Nanobody swaps against a Tulosesus angulatus lectin domain

The target is a ricin B lectin domain-containing protein from Tulosesus angulatus: MGFNDPQVIKNIAFGNRVADLKADEINAPVIGWTFNGGANQQWTLEPEHGKEYKISTTADGNVVYVSSKDPAAGDNLTVGGESSVYTVQEYNGFYHLAPPNSISIDAEDGTILYWTLSNAANGTKITLKPANNTVNQLWALNAA

The starting nanobody, numbered sequentially along its chain, is: EVQLVESGGGLVQAGGSLRLSCVASGIDISNDPMAWYRQPPGNERDWVATIGPENTLYADSVKGRFTVSRDNAKNTLYLQMNSLEPEDTATYYCWDARYEIWGQGTLVTVSS

This is the structural model for those sequences.
């Protein structure tokens, strides 16, 4: 599983919504937005170990990384100079994206957290939510 | 030239059935992850169903009424729609995830 080119990260639930760095701003949230091909919708997946990647884009000419320090259910995804390692897990020809230590986090039932887009409205924040078997947590990765 | 072409839409009374086809040309869709979406008038494009290597998944609103299938010999994806209701009125699109290609859509109108 290799992602040599920048990727568009498309949410399966809504057809034309992709992961987008809001307004090309450092520390802005990662949101769902209508695909437009812009640099802030193109994500570099930097391999680490196994199925784990650092995920980055550019903001104001700088490389910024998606980060989930101490991830918890309901958290937004933020970008900056600090990075986290995300598990990119294949399911049914699509992908779940999980933050670091999602299996070992304080969920009493051991529930894995996934990147989730809950609404089609442009600007809806992508958040971490427990696995719920919905396509809101399923993503297609396609070279930009 | 690579394209997906949907067909089989039309006007149908509530309770009726339609079968939509999505014929691929220029690519081989065998075993690709694919999906059907629909766009109701004046609304966003919503997920209907996916077919992948292991599972077929359906939106709750269509479970038990819609069935996705694929005929690899004909390079065609199908959507069988039964027990249609007015809220199923939409333009239906097929999508191939591997190539990131959309069809141009086929209109289904369900009258009460």
């Amino acid at each position: 599983m290799g992602f040599n080119d920048p990727q568009v990260i498309k949410n399966i639930a809504f057809g034309n919504r992709v992961a987008d760095l809001k307004a090309d701003e450092i520390n802005a949230p990662v949101i769902g937005w209508t695909f437009n091909g812009g640099a802030n919708q193109q994500w570099t997946l930097e391999p680490e170990h196994g199925k784990e990647y650092k995920i980055s884009t550019t903001a104001d000419g700088n490389v910024v990384y998606v980060s989930s320090k101490d991830p918890a259910a309901g958290d937004n995804l933020t970008v900056g100079g600090e990075s986290s390692v995300y598990t990119v897990q294949e399911y049914n020809g699509f992908y779940h994206l999980a933050p670091p230590n999602s299996i070992s986090i304080d969920a009493e039932d051991g529930t894995i957290l996934y990147w989730t887009l809950s609404n089609a409205a442009n600007g809806t924040k992508i958040t971490l939510k427990p696995a719920n078997n919905t396509v809101n947590q399923l993503w297609a990765l396609n070279a930009a | 030239e690579v394209q997906l072409v949907e067909s089989g839409g039309g006007l149908v009374q509530a309770g009726g059935s339609l079968r939509l086809s999505c014929v691929a040309s220029g690519i081989d869709i065998s075993n690709d992850p694919m999906a059907w979406y629909r766009q109701p008038p004046g609304n966003e494009r919503d997920w209907v169903a996916t077919i992948g290597p292991e599972n077929t998944l359906y939106a709750d609103s269509v479970k038990g009424r819609f069935t996705v299938s694929r005929d690899n010999a004909k390079n065609t994806l199908y959507l069988q729609m039964n027990s249609l209701e007015p809220e199923d009125t939409a333009t239906y699109y097929c999508w191939d995830a591997r190539y990131e290609i959309w069809g141009q859509g086929t209109l289904v109108t369900v009258s009460s």

All structures and binding effects described here are predicted by computation, and none comes from a laboratory measurement.

1. What does A97L do to the starting design, our first reference? The binder's Ala97, in CDR3, rests against target Phe94 and hydrogen-bonds through its backbone to target Asn142. Predicted affinity decreases sharply, so the reference is unchanged. The mutant has no reliable placement on the target, perhaps because a branched leucine fits poorly where a methyl group sat.

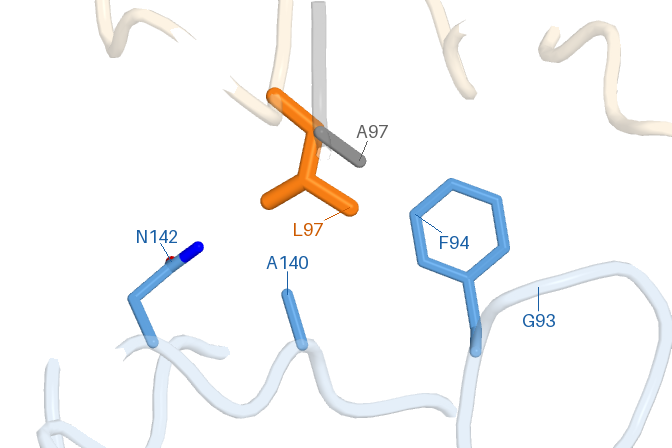
A97L near target Phe94, Ala140 and Asn142, with the old side chain in gray, the new one in orange and target residues in blue. The close-ups each come from a single predicted structure, whose polar contacts are dashed; the discussion ignores those that don't recur across predictions.

2. How does T50E fare? The binder's Thr50, in CDR2, also lies against target Phe94. The swap is predicted to be highly deleterious and is dropped. No dependable binding arrangement emerges, and a likely reason is the cost of burying a carboxylate beside an aromatic ring.

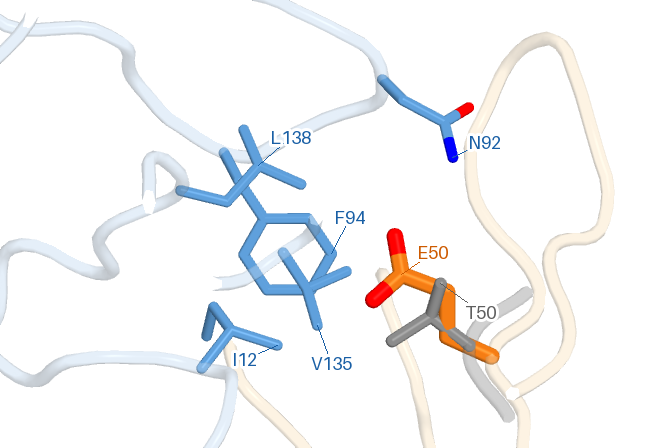
T50E laid onto the reference pose, near target Ile12, Phe94 and Val135.

3. What follows from A97P, which replaces the alanine touching target Phe94 and Asn142? The modelled interface deteriorates, and Ala97 stays. Proline still meets Phe94, but the backbone hydrogen bond to Asn142 disappears, and the binder's Trp95 loses contact with Phe94. Proline has no amide hydrogen to donate and restricts the backbone, either of which could explain the lost bond.

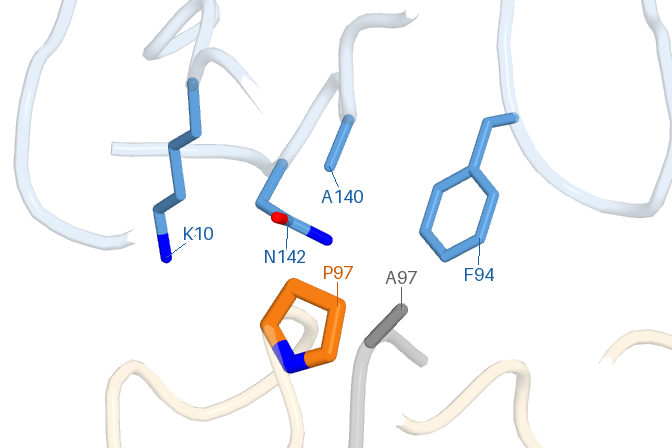
A97P with target Lys10, Phe94, Ala140 and Asn142.

4. What happens with G52Q? The binder's Gly52, in CDR2, only grazes target Asn92. This swap is expected to hurt badly and is not kept. Glutamine hydrogen-bonds to the backbone of target Tyr91 and Asn92 and leans on Asn92 and Phe94, but the binder's Glu54 and Asn55 lose their backbone bonds to Asn92. The added side chain seems to displace the loop's own grip.

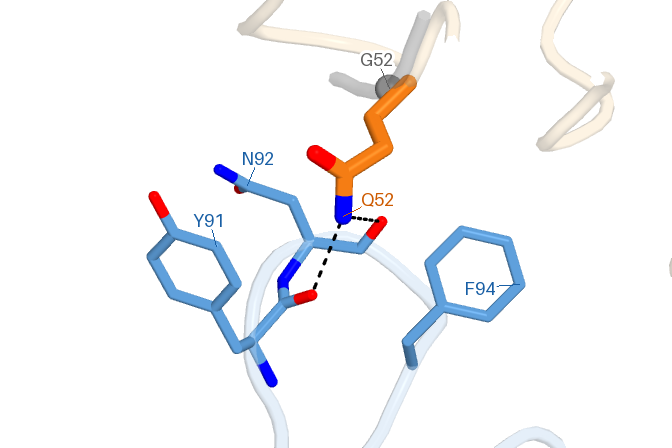
G52Q beside target Tyr91, Asn92 and Phe94.

5. How does T50S/E100V compare with the reference? Binder Thr50 touches target Phe94, while Glu100 in CDR3 forms a salt bridge with target Lys10 and contacts Asn142. Predicted affinity decreases, and neither swap is retained. Serine hardly reaches Phe94, valine keeps only the Asn142 contact, and binder Glu54 loses its bond to target Asn92. The framework gains hydrogen bonds from Tyr37 to target Lys10 and from Arg45 to target Gly15, plus a contact from Trp47 to target Ile12. These apparently fail to offset the losses, though the blame cannot be divided between the swaps.

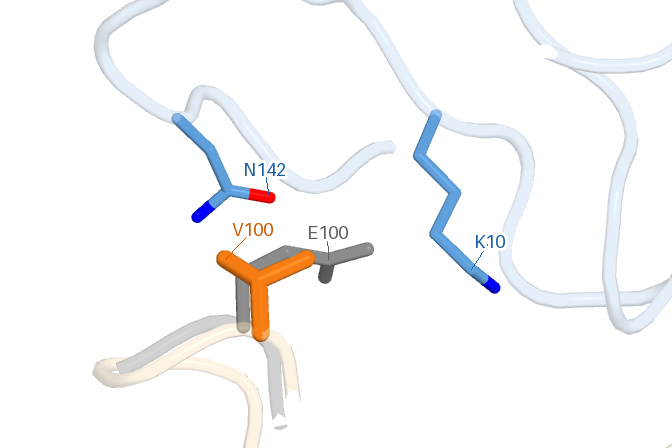
The E100V swap with target Lys10 and Asn142.

6. What is the effect of G52N/L57F, both in CDR2? Binder Gly52 brushes target Asn92, and Leu57 lightly touches target Tyr91, Val135 and Leu138. The pair is predicted to be very harmful and is discarded. The complex has no trustworthy pose from which to read contacts. Crowding at position 52 is plausible, but phenylalanine may contribute too.

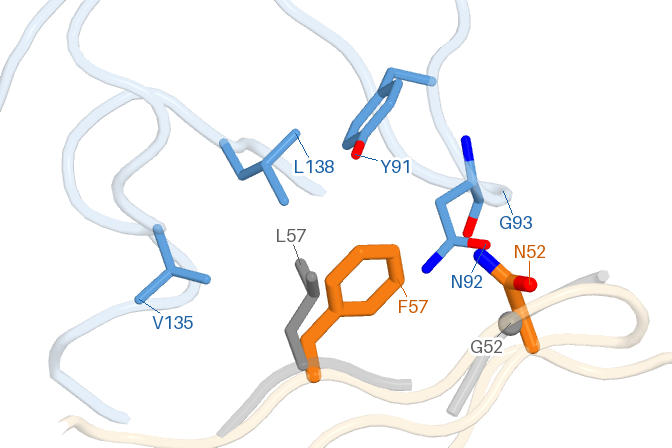
G52N/L57F laid onto the reference pose, near target Tyr91, Asn92, Val135 and Leu138.

7. What comes of E100D, which shortens the binder side chain that pairs with target Lys10 and touches Asn142? Predicted affinity increases, and this mutant becomes the reference. Aspartate keeps both the salt bridge and the Asn142 contact, so the contacts alone do not explain the gain. A shorter acid may give up less freedom of motion when it pairs with the lysine.

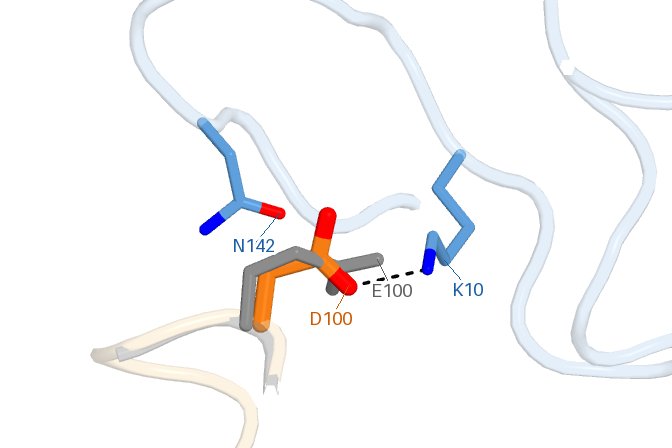
E100D next to target Lys10 and Asn142.

8. Where does G52L/L57F lead? In the reference, binder Gly52 skims target Asn92, and Leu57 has only faint contact with target Tyr91, Asn92 and Val135. The modelled interface deteriorates greatly, so both swaps are left behind. Leu52 presses on target Tyr91, Asn92 and Phe94, and Phe57 meets Asn133 and Val135. As with G52Q, binder Glu54 and Asn55 lose their backbone bonds to Asn92, which suggests that a side chain at 52 disturbs the loop.

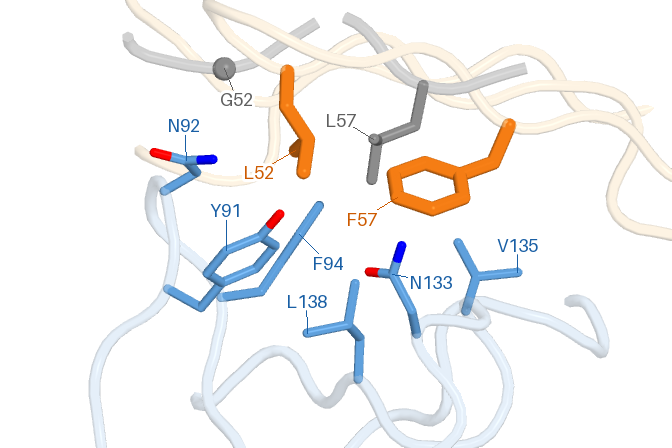
G52L/L57F among target Tyr91, Asn92, Phe94, Asn133 and Val135.

9. What about G52E/N55Y? Both binder residues face target Asn92, Gly52 with a glancing contact and Asn55 with a backbone hydrogen bond. A large decrease in predicted affinity leaves the reference in place. The mutant's position on the target is uncertain. Losing the glycine may be enough to explain this, although the tyrosine's share is unknown.

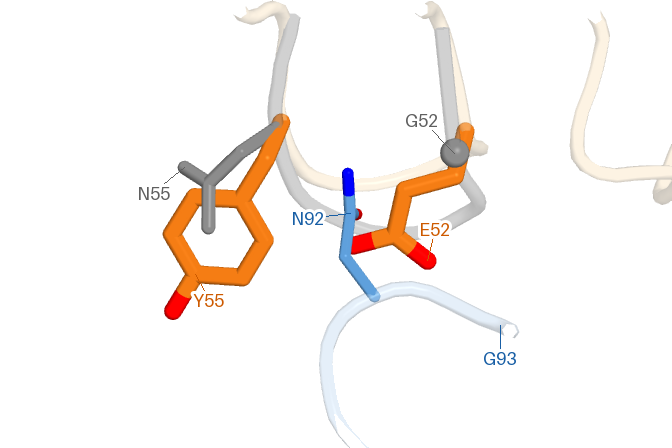
G52E/N55Y laid onto the reference pose, beside target Asn92 and Gly93.

10. What does D32Q/L57W bring? The binder's Asp32, in CDR1, has no lasting contact with the target, and Leu57 just reaches target Tyr91, Asn92 and Val135. The modelled interface improves, and both swaps join Asp100 in the new reference. Trp57 lies against target Tyr91, Asn92, Val135 and Leu138 and hydrogen-bonds to Asn133, while Gln32 still makes no stable contact. Binder Asn55 adds a hydrogen bond and packing with target Asn92, and Arg98 gains a backbone bond to target Asn142, though Trp102 leaves target Gly15. The broad indole plausibly fills a patch that leucine only skimmed, but the swaps arrive together and neither can claim the gain alone.

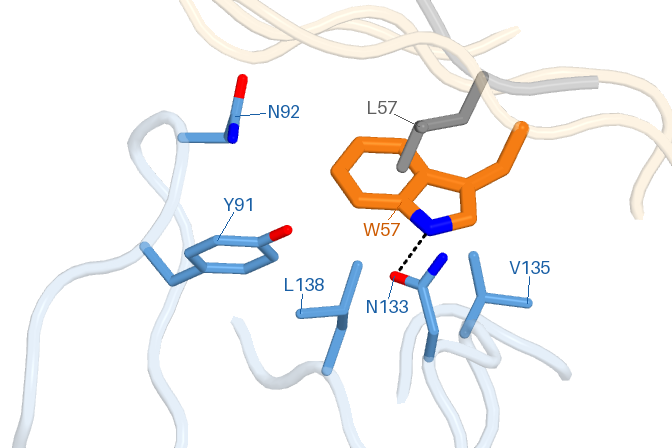
The L57W swap with target Tyr91, Asn92, Asn133, Val135 and Leu138.

11. How does the binder respond to G52L/W95I? Its Gly52 sits lightly against target Asn92, and Trp95 in CDR3 spans target Lys10, Ile12 and Ala140. The combination is expected to hurt severely and is set aside. No reliable complex is predicted. Isoleucine probably covers less surface than tryptophan, but every mutant with a side chain at 52 has fared poorly, so the cost of W95I itself is unclear.

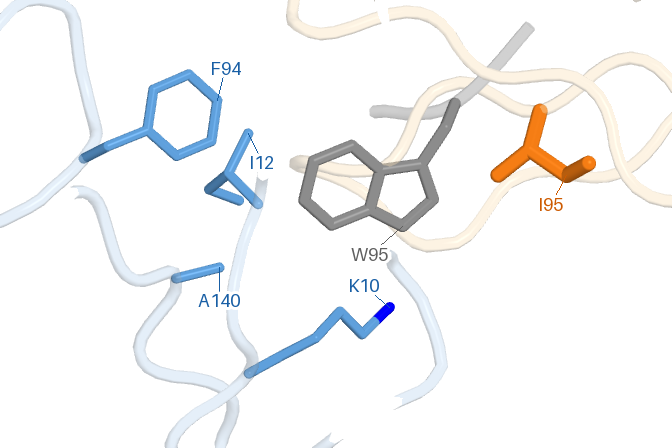
The W95I swap near target Lys10, Ile12, Phe94 and Ala140.

12. What results from P53S/A97E? Binder Pro53, in CDR2, rests on target Asn92, and Ala97 contacts target Phe94 and bonds to Asn142. The pair is predicted to be deleterious, and the reference stands. Ser53 keeps the Asn92 contact and adds backbone hydrogen bonding there. Glu97 retains alanine's interactions and reaches target Ala140, but binder Arg98 loses its bond to Asn142. That loss, a looser CDR2 or an acid beside nonpolar residues could each outweigh the added contacts.

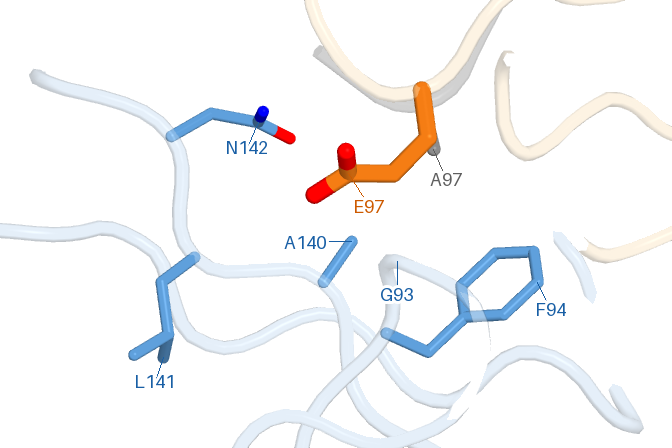
The A97E swap with target Phe94, Ala140 and Asn142.

13. What does P33S/T50Y change? The binder's Pro33, in CDR1, sits against target Gly93 and Phe94, and Thr50 touches the same phenylalanine. Predicted affinity decreases steeply, and the mutant is dropped. Both new residues contact Phe94, and Ser33 hydrogen-bonds to the backbone of target Asn92. However, binder Asn55 loses its backbone bond to Asn92, and Trp57 its bond to target Asn133. Reshaping the surface around Phe94 may push CDR2 out of position.

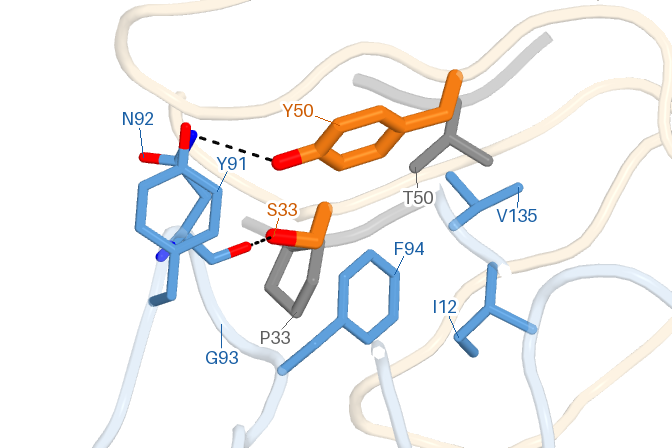
P33S/T50Y near target Asn92, Gly93 and Phe94.

14. How does D100R play out? Binder Asp100 forms the salt bridge to target Lys10 and touches Asn142. The charge reversal is predicted to be strongly harmful, so aspartate remains. Arginine keeps the Asn142 contact but loses the salt bridge, and it probably repels the lysine. With the glutamate and valine results, this points to a preference for negative charge here.

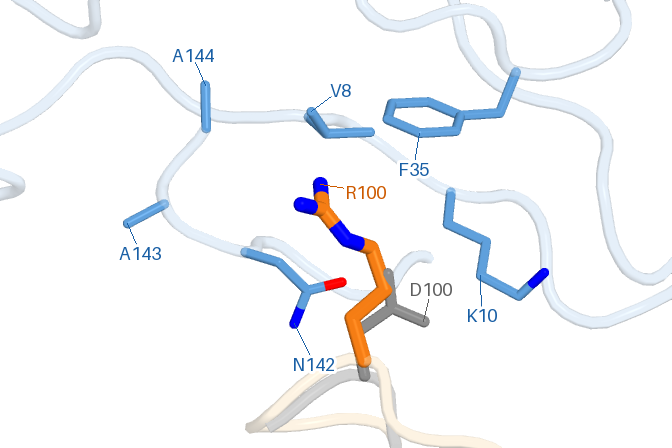
D100R with target Lys10, Asn142 and their neighbors.

15. What difference does W57Y make? Binder Trp57 covers target Tyr91, Asn92, Val135 and Leu138 and hydrogen-bonds to Asn133. The modelled interface deteriorates markedly, and the swap is not adopted. The binder takes a different pose, with Tyr57 against target Ala13, Phe14, Val135 and Asn136 and hydrogen-bonded to Asn136. Tyrosine's ring and hydroxyl apparently cannot reproduce the indole's fit.

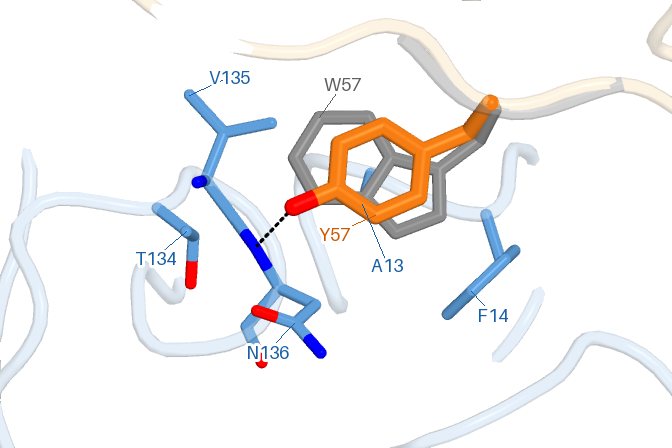
W57Y near target Ala13, Phe14, Val135 and Asn136, with the old binder laid onto the new pose.

16. And W57V, which puts a small branched side chain in place of the tryptophan reaching from target Tyr91 to Leu138? It is expected to hurt a great deal, so Trp57 stays. The pose again differs, and valine touches only target Ala13 and Phe14. It is probably too short to cover the original patch. Both replacements retain the binder's Gln32, which supports a real role for Trp57 in this reference.

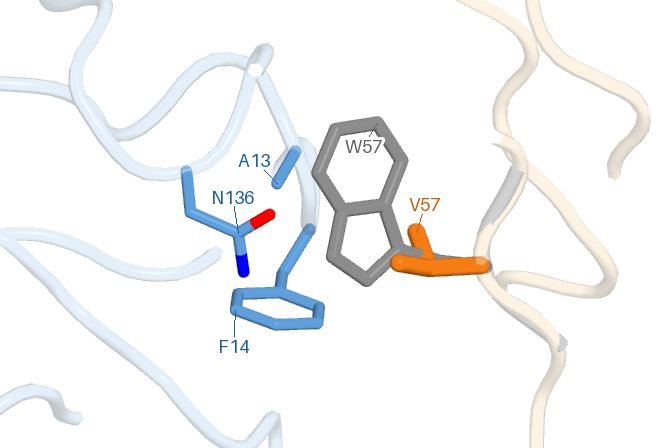
W57V near target Ala13, Phe14 and Asn136, with the old binder laid onto the new pose.

17. What does P33W do at the spot where the binder's proline meets target Gly93 and Phe94? Predicted affinity decreases heavily, and the reference is kept. The mutant cannot be placed on the target with any certainty. An indole is likely too large for this close approach to the target's backbone.

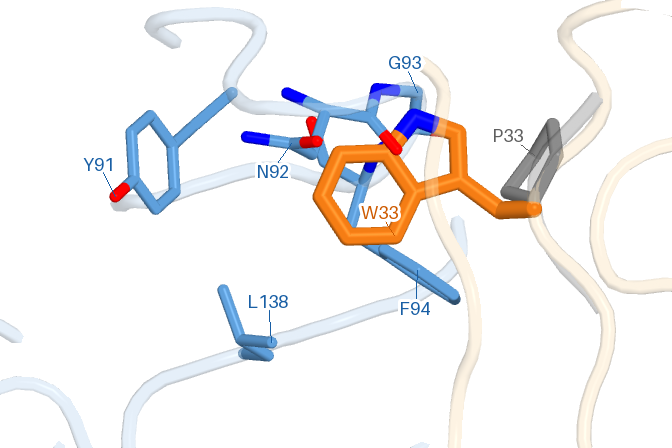
P33W laid onto the reference pose, near target Asn92, Gly93 and Phe94.

18. How does P33S behave alone, replacing that same proline against target Gly93 and Phe94? It is predicted to be harmful and is not carried forward. Serine keeps both contacts and hydrogen-bonds to the backbone of target Asn92, yet binder Trp57 loses its bond to target Asn133. Proline's rigid, nonpolar ring may seat the binder better. The penalty is smaller than for P33S/T50Y, suggesting that Tyr50 adds harm of its own.

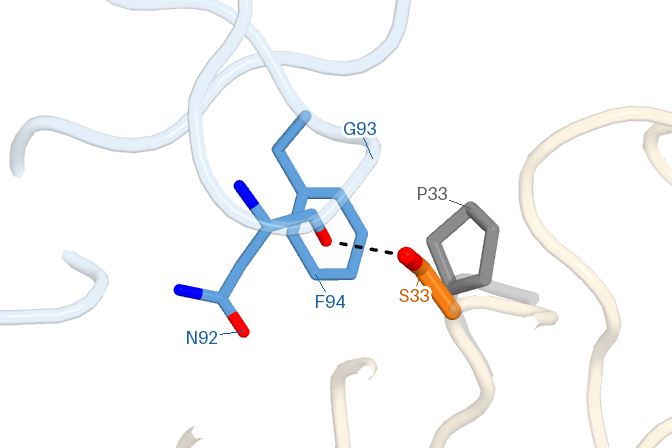
P33S with target Asn92, Gly93 and Phe94.

The best design overall is mutant 10, which carries D32Q/L57W/E100D. Its predicted affinity is higher than that of the starting nanobody, and its interface is modelled with confidence.

Its sequence is: EVQLVESGGGLVQAGGSLRLSCVASGIDISNQPMAWYRQPPGNERDWVATIGPENTWYADSVKGRFTVSRDNAKNTLYLQMNSLEPEDTATYYCWDARYDIWGQGTLVTVSS

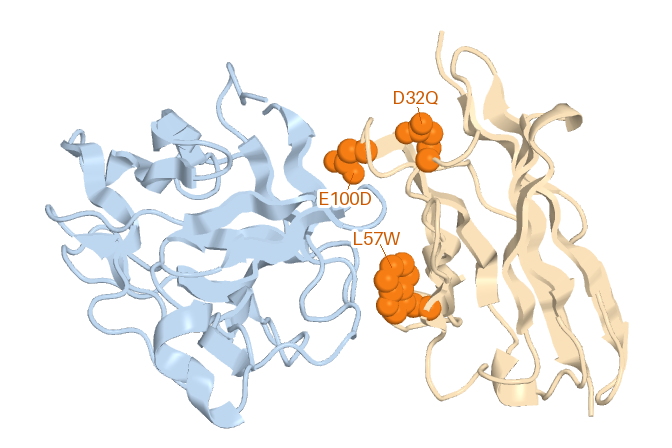
The final complex, with the target in pale blue, the binder in pale orange and the side chains that differ from the start as orange spheres.

What does this target want from a binder? The predictions favor compact residues around target Gly93 and Phe94, namely the binder's Pro33, Thr50 and Ala97. They favor glycine at binder position 52, which appears to let Pro53, Glu54 and Asn55 hold target Asn92. Tryptophan is the preferred residue at 57, where it covers target Tyr91, Val135 and Leu138 and bonds to Asn133. Position 100 does best with an acid facing target Lys10, aspartate ahead of glutamate.

The rest of the modelled interface is largely untested. Binder Trp95 lies over target Lys10, Ile12 and Ala140, and the backbone at 97 and 98 bonds to target Asn142. In the framework, Tyr37 meets target Ile12 and Gly15, Glu44 pairs with target Arg17, and Trp47 rests on target Ala13 and Val135.

The predictions argue against a side chain at 52, bulk at 33 or 50, an acid at 50, leucine or proline at 97, tyrosine or valine at 57, and positive charge at 100. They also discourage adding contacts at the expense of the existing hydrogen bonds to target Asn92, Asn133 and Asn142.